# Two helices against a nucleotidyl transferase domain: how one minibinder changed, residue by residue

At the heart of this site sits an aspartate on a β-strand, with two more strand aspartates close by. In nucleotidyl transferases, such carboxylates typically hold the catalytic metal ions. For a binder, they are a patch of concentrated negative charge.

The target is a polymerase nucleotidyl transferase domain-containing protein from Methylobacteriaceae: MRTISASETLVDRKILDAAGIFLKRLDGRYPVRAGILFGSRARASHNTDSDADLAVVLSGALGDRRSASRDMAGLAFDVLMETGVLVDPLPLWEDELERRVAFSNPALIDAIWRDGVRL

The binder is a 65-residue minibinder, which began as: MPPEASDRLEILLFLLIRFIEYFKKYNNSDDDDDDKDTRRRFRKAFIKLLRKLQERIQIYYFIMQ

The two are predicted to dock like this:
């Protein structure tokens, strides 16, 4: 497996904590393999607004992304109210991450491999 | 528009609707613990959701050009 950057020290603790809470509560409802922070917030953001673009990597057969997104949105709302951090989840199956052409937006997969921070 | 971008916008709209429903339920409650700080947290969450939605709409606008 290609190594995703583990530079957690560059990410705000508040974002890490919120993403962790989100993933822990999601586990058991979906076969979560990993969370990967991506986007500008993952790299070097030090601003006061706390958003987390989070790839939620799922094992198993490719599922219904829209349904998964709606379920995860409900949990993200709870986390937002509890922590003040907006977790913006993207359900992503391992096959899509490993074989970028399986995903509708391969450039986003490339960005995740290039800049993502595995939690 | 890439399908995952459309899904992410739809999620934000869904969160806004859920927020409105939650806020209406909250305002009908006689709960003691919700007066001052809770109302501020709702406002901050709402503004944060609106700001994120604006970002997604701007991205869509650029993509559609």
């Amino acid at each position: 497996m290609r190594t995703i950057s583990a530079s957690e020290t560059l990410v705000d603790r508040k974002i890490l904590d919120a993403a962790g809470i989100f993933l822990k509560r999601l586990d058991g409802r979906y076969p979560v393999r990993a969370g990967i922070l991506f986007g500008s917030r993952a790299r070097a953001s030090h601003n006061t607004d706390s958003d987390a673009d989070l790839a939620v990597v799922l094992s198993g057969a490719l599922g219904d992304r829209r349904s998964a997104s709606r379920d995860m949105a409900g949990l993200a709302f709870d986390v937002l109210m509890e922590t003040g951090v907006l977790v913006d989840p993207l359900p992503l199956w391992e096959d899509e991450l490993e074989r970028r052409v399986a995903f509708s937006n391969p450039a986003l997969i490339d960005a995740i491999w290039r800049d993502g921070v595995r939690l | 528009m890439p399908p995952e971008a459309s899904d992410r916008l739809e999620i934000l709209l869904f969160l806004l609707i859920r927020f409105i429903e939650y806020f209406k339920k909250y305002n009908n409650s006689d709960d003691d613990d919700d007066d001052k700080d809770t109302r501020r947290r709702f406002r901050k969450a709402f503004i944060k959701l609106l700001r994120k939605l604006q970002e997604r709409i701007q991205i869509y606008y650029f993509i559609m050009q």

That central aspartate is D53 of the target, and its neighbors are D51 and D88. In the starting design, binder residues R8, K52 and R56 all formed salt bridges with D53 and D88. Beside this charged patch lay a greasy one, where the binder's L15, F19 and Y22 met the target's F77. At the edge, binder E4 reached a target loop, F103 to N105.

Everything here, structures and outcomes alike, is computed, not measured. Whether any of these designs really binds is unknown. Each mutant is compared with the template, the best design up to that point.

## The F103–N105 loop and its surroundings

The first mutant carried E4K and F42Y. The pair was a predicted loss for binding, and the template stayed as it was. E4 had packed against F103, N105 and L108 and hydrogen-bonded to S104 and N105, while F42 had rested on M81. The model gave no reliable placement for either new side chain, so the contacts cannot say which replacement mattered.

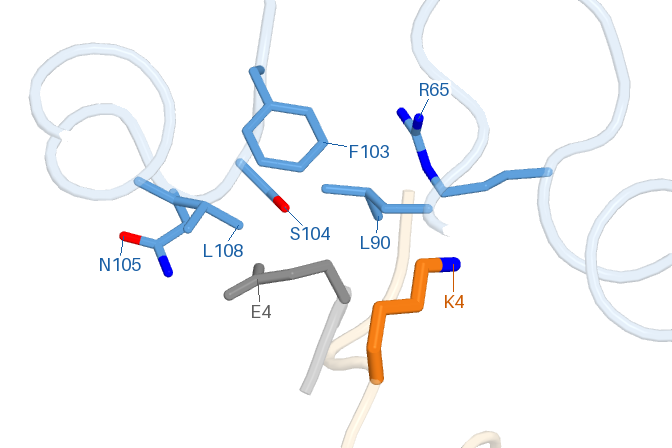
E4K on the binder, with target residues R65, L90, F103, S104, N105 and L108; the old side chain is gray, the new one orange and the target blue. Dashes in these pictures mark polar contacts in a single prediction; the text follows the consensus of the predictions, so the two can differ.

Next came E4D with I11G. It seems that this pair, placed in the template, was favorable to predicted binding, and it became the new template. D4 kept its packing on F103 and N105 and its hydrogen bond to N105, but lost S104 and L108. At position 11, isoleucine's packing on S69 and A73 shrank to a faint touch on A73. Nearby, F14 gained contacts with S69 and R70, which may have compensated, though the two replacements cannot be separated.

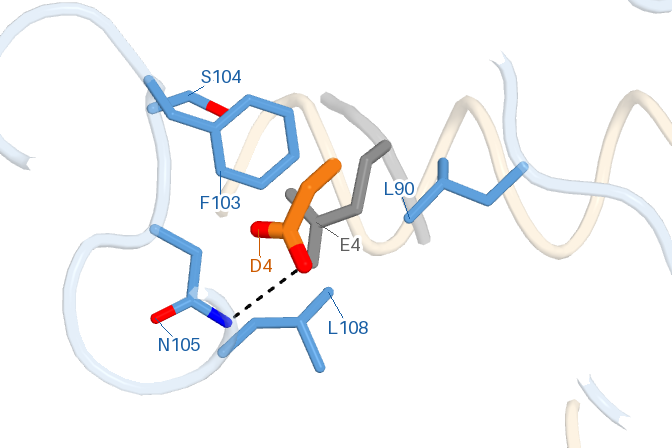
E4D on the binder, with target residues L90, F103, S104, N105 and L108.

The following mutant combined P3T and R41E. With both on board, the binder's engagement with the target was predicted to be impaired, so the template held. T3 only grazed S104, which P3 had packed against. R41 had hydrogen-bonded to the backbone of M81, and E41 made no lasting contact. Either loss could have contributed.

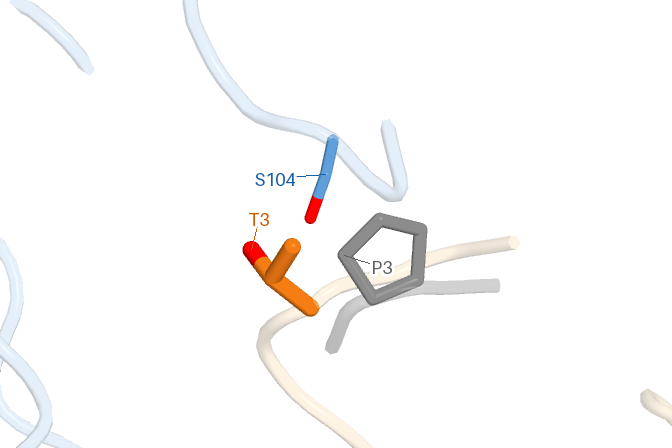
P3T on the binder, with target residue S104.

## The arginine helix and the F77 groove

D7E and F14L were then made together, a predicted loss for binding that left the template unchanged. E7 kept the salt bridge with R65 and added packing on R66. L14 kept only R70, where F14 had also covered R66 and S69. The smaller side chain's reduced coverage is a plausible reason, but not an isolated one.

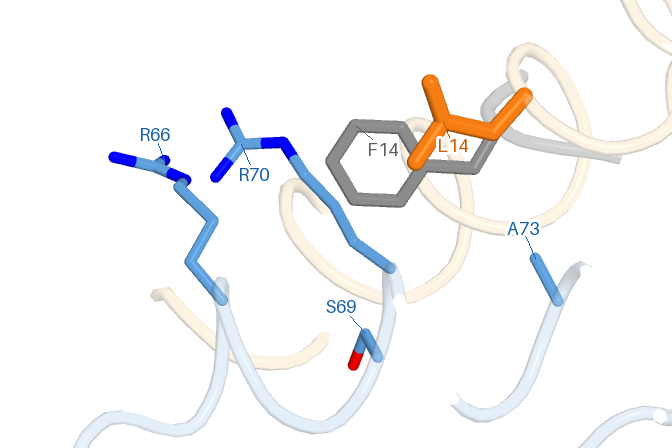
F14L on the binder, with target residues R66, S69, R70 and A73.

R41L and K48Y came next. It seems that this pair was unfavorable to predicted binding in the template, which was kept. L41 packed on L80 and M81 in place of arginine's hydrogen bond to the M81 backbone. Y48 exchanged lysine's hydrogen bond to the G84 backbone for one to the A73 backbone, and packed on F77 and L86. The whole binder also shifted its pose, perhaps because the bulky tyrosine did not fit the old one.

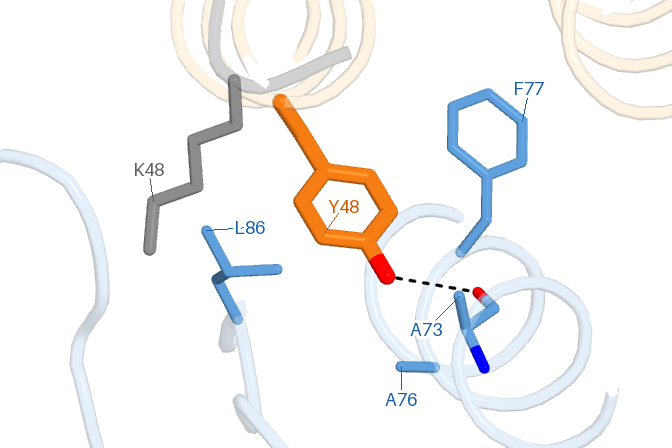
K48Y on the binder, with target residues A73, A76, F77 and L86, the old binder laid onto the new pose.

## The aspartate strands

The next mutant paired D4E with K52L. Its engagement with the target was predicted to be impaired, and the template stayed. E4 regained S104 and L108 and also touched L90. L52 still packed on D51, L86 and D88, but K52's salt bridges with D51 and D53 were gone. Leucine has no charge to offer those aspartates, a likely cost, although D4E may have played a part.

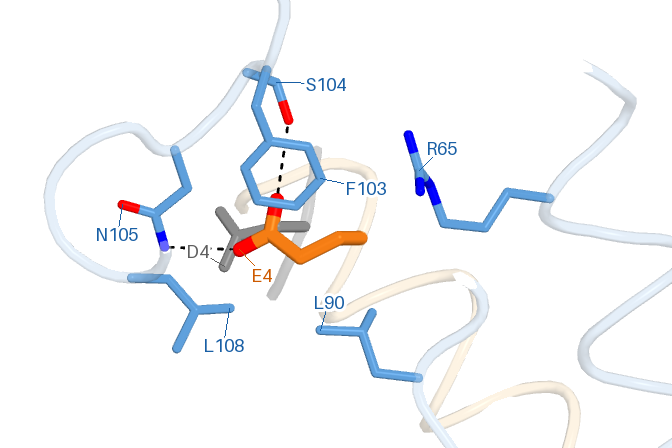
D4E on the binder, with target residues R65, L90, F103, S104, N105 and L108.

## Around F77, L80 and L86

R18Y, made alone, was predicted to be binding-neutral, and the template was not replaced. R18 had packed on F77. Y18 kept that contact, added A73 and G74, and hydrogen-bonded to the backbone of R70. The contacts do not explain why these additions brought no predicted gain.

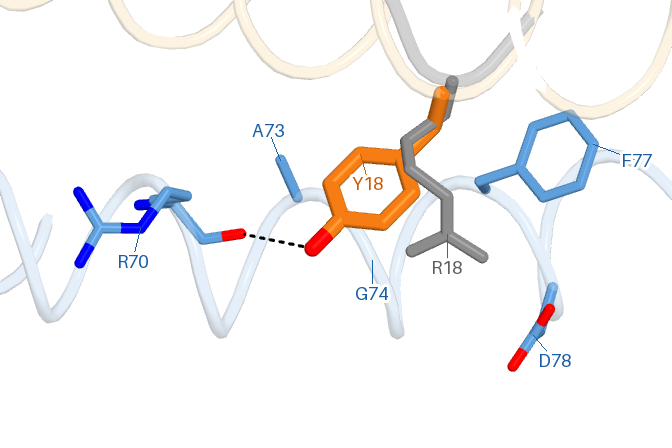
R18Y on the binder, with target residues R70, A73, G74, F77 and D78.

F14L returned, this time with A45I. It seems that the pair was inconsequential for predicted binding, and the template remained. L14 again lost R66 and S69, while I45 kept L80 and added M81. The extra greasy contact at position 45 may have offset the loss at 14.

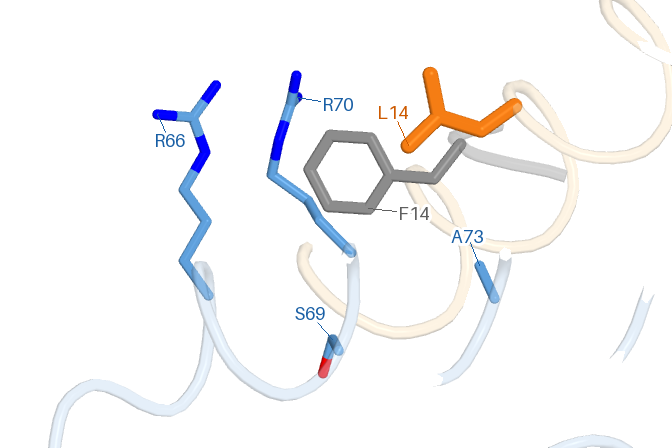
F14L on the binder, with target residues R66, S69, R70 and A73.

L49P and K52Q followed as a pair. Engagement with the target was predicted to be severely impaired, and the template stood. L49 had made only slight contact with L86, while K52 had bridged to D51 and D53. Neither new residue was placed reliably. Proline is a poor fit within a helix, so L49P may have disturbed helix 2 itself, while K52Q also removed a positive charge.

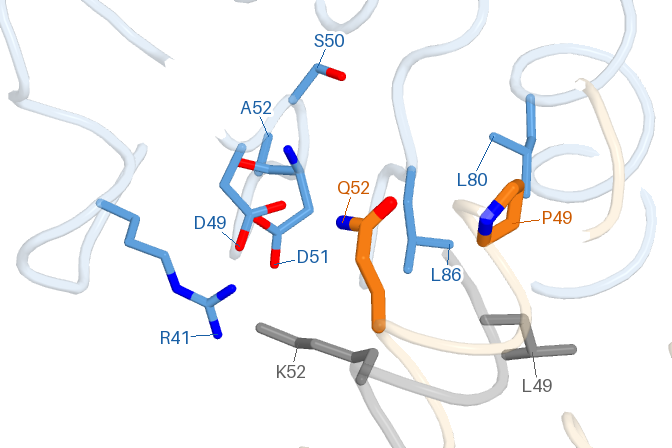
K52Q and L49P on the binder, with target residues R41, D49, S50, D51, A52, L80 and L86, the mutant laid onto the earlier design's pose.

L15Q, a single replacement, was binding-neutral by prediction, with no change of template. L15 had packed on A73 and F77; Q15 kept both and added A76. Glutamine's longer side chain may have made up in reach for what it lacked in greasiness.

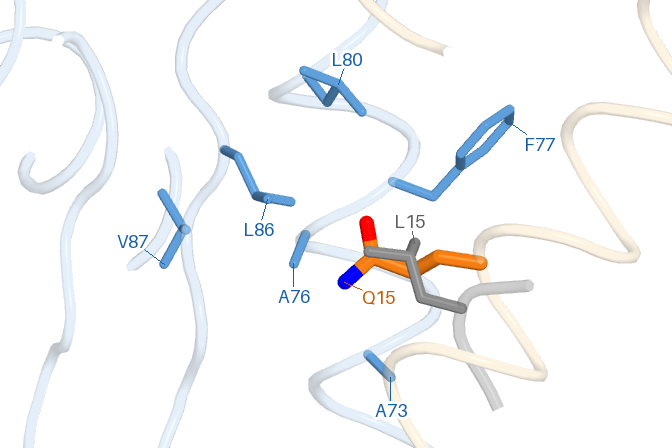
L15Q on the binder, with target residues A73, A76, F77, L80, L86 and V87.

Then L49N was made on its own. It seems that this replacement was strongly unfavorable to predicted binding, so the template was retained. L49 had little contact with the target beyond a light touch on L86, and N49 had no reliable placement. Since so little interface was at stake, the leucine may matter more for holding the binder's own helices together, where a polar asparagine would suit poorly.

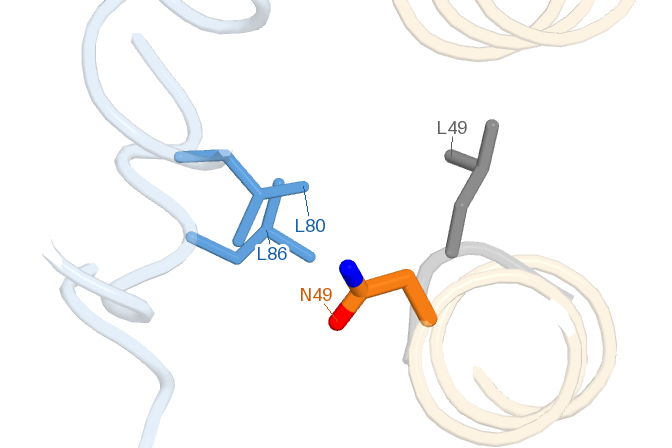
L49N on the binder, with target residues L80 and L86.

## R66, S69 and the middle of helix 1

G11D was also made alone. Engagement with the target was predicted to be impaired, and the template stayed. D11 formed a salt bridge with R66 and a hydrogen bond to S69, where G11 had barely met A73. Meanwhile D7 lost its salt bridge with R65, and E10 lost its packing on R66. The new acid may simply have competed with its acidic neighbors for the same arginines.

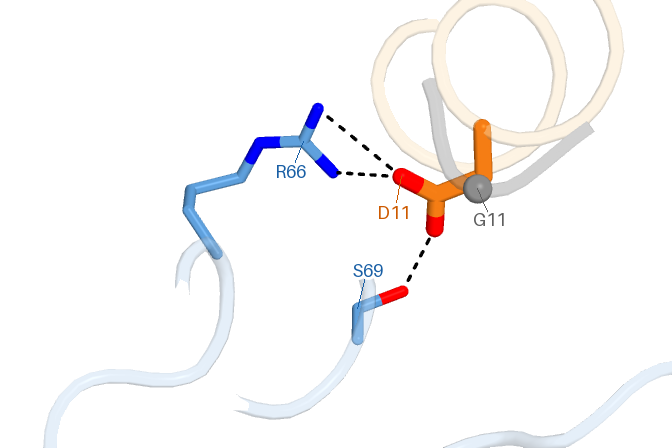
G11D on the binder, with target residues R66 and S69.

F14I and F42H were combined next, a predicted loss for binding that did not displace the template. I14 packed on R70 and A73 but gave up R66 and S69. H42 still packed on M81. Both replacements removed a large, greasy aromatic ring, and the result cannot be assigned to one of them.

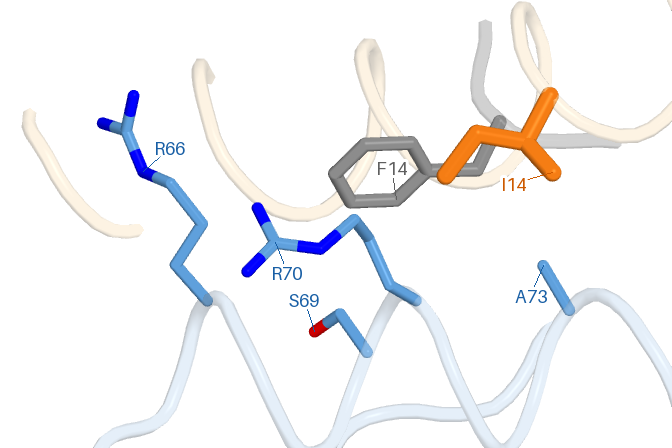
F14I on the binder, with target residues R66, S69, R70 and A73.

## S104, F77 and the loop again

P3Q was a single replacement at the start of helix 1. It seems that, in the template, it was favorable to predicted binding, and it was carried forward. Q3 packed on S104 just as P3 had. Elsewhere, D7 lost its salt bridge with R65 and K48 its hydrogen bond to the G84 backbone, so the contacts do not account for the gain.

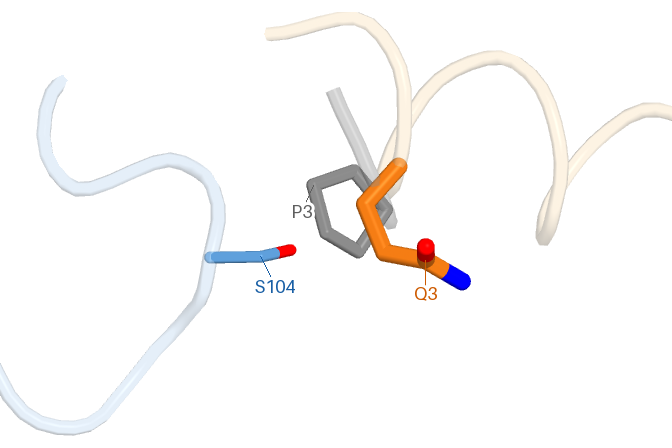
P3Q on the binder, with target residue S104.

L15Q was made again, now on the template with Q3. This time engagement with the target was predicted to be impaired, and the template held. Q15 packed on A73, A76 and F77, where L15 had met only F77. But Q3 lost S104, and F14 and E10 both lost R66. Those losses may have outweighed what the polar side chain gained.

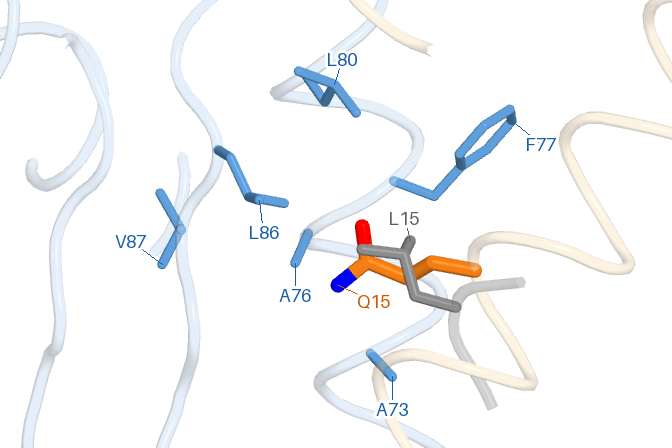
L15Q on the binder, with target residues A73, A76, F77, L80, L86 and V87.

D4E came back alongside F19L, together a predicted loss for binding, and the template was unchanged. E4 gathered more contacts than D4, including L90, L108 and hydrogen bonds to S104 and N105. L19 kept F77 and M81 but lost L80. The smaller, non-aromatic side chain at 19 may have cost something, but the pair leaves this open.

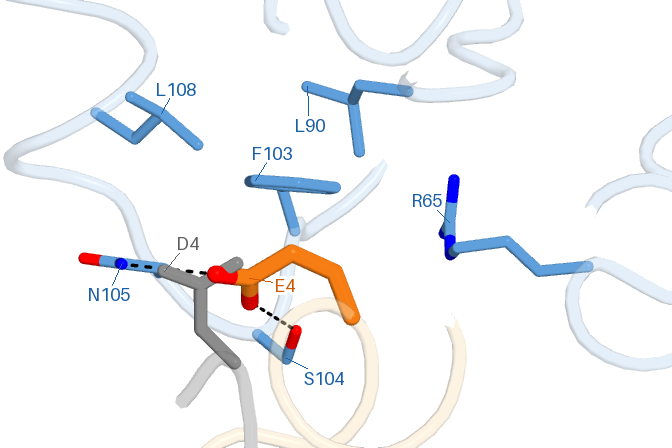
D4E on the binder, with target residues R65, L90, F103, S104, N105 and L108.

## R65 and the far side of F77

D7E was then joined by D35M. It seems that the pair was favorable to predicted binding, and it was carried forward. E7 made a salt bridge with R65, which D7 had scarcely touched. Position 35 had no steady target contact before or after. The regained charge pairing is the likelier reason, though D35M was never tested alone.

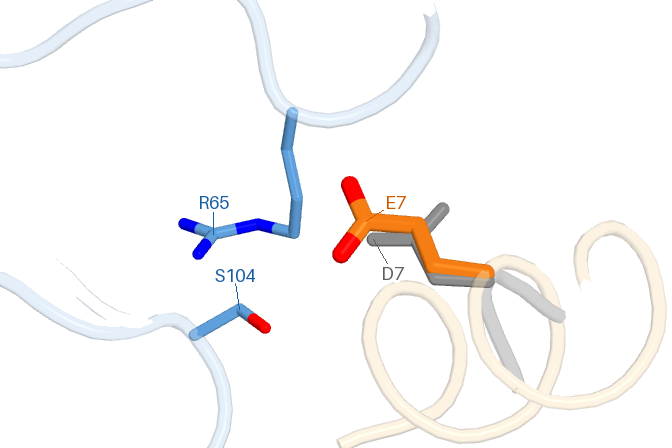
D7E on the binder, with target residues R65 and S104.

R18E was made alone. Engagement with the target was predicted to be enhanced, and the mutant became the template. E18 packed on G74 and F77, exactly as R18 had. L15 gained L86, and R41 regained its hydrogen bond to the M81 backbone. These shifts may have helped, but nothing at position 18 itself explains the gain.

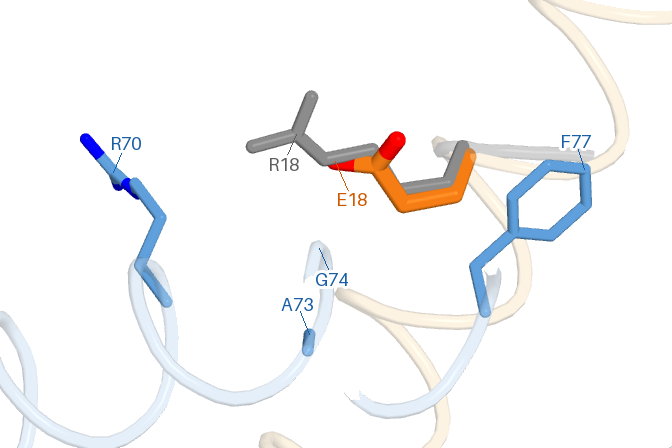
R18E on the binder, with target residues R70, A73, G74 and F77.

That mutant was the best design overall, predicted to be far better than the start. It carries P3Q, E4D, D7E, I11G, R18E and D35M: MPQDASERLEGLLFLLIEFIEYFKKYNNSDDDDDMKDTRRRFRKAFIKLLRKLQERIQIYYFIMQ

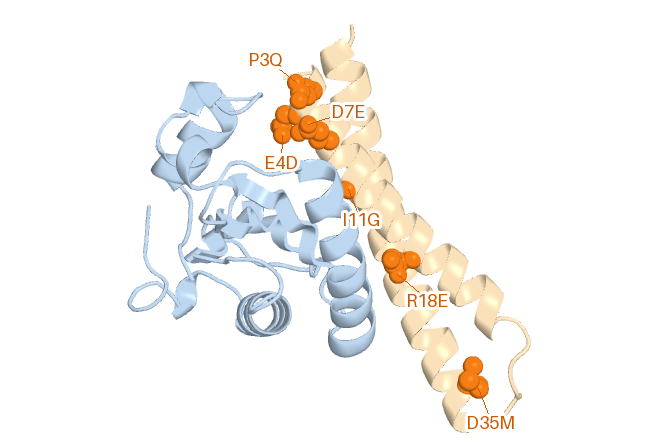
The whole final complex, with the target pale blue, the binder pale orange and the side chains that differ from the start as orange spheres.

## What this target wants from a binder

The predictions favor positive charge facing D49, D51, D53 and D88. In the final model R8, R51, K52 and R56 fill that role. Both mutants that changed K52 fared worse, though each had a second replacement.

They favor acids facing the arginine helix, with E7 on R65 and E10 on R66. More acid is not automatically better, as G11D showed on its own. At the loop, D4 suited the predictions better than glutamate or lysine, but always in company, and Q3 beside S104 was a gain by itself.

Around F77, L80 and M81, greasy and aromatic side chains at 15, 19, 22, 42 and 45 carry the contact. L15Q was neutral once and worse once, so a polar residue there is a risk. F14 spans R66, S69 and R70; smaller replacements never helped, but none was tested alone. Position 18 is more permissive: tyrosine was neutral and glutamate a gain.

Above all, the predictions favor leaving L49 alone. It barely meets the target, yet asparagine there was strongly unfavorable. Counting contacts is not enough: several mutants gained them and still fared worse.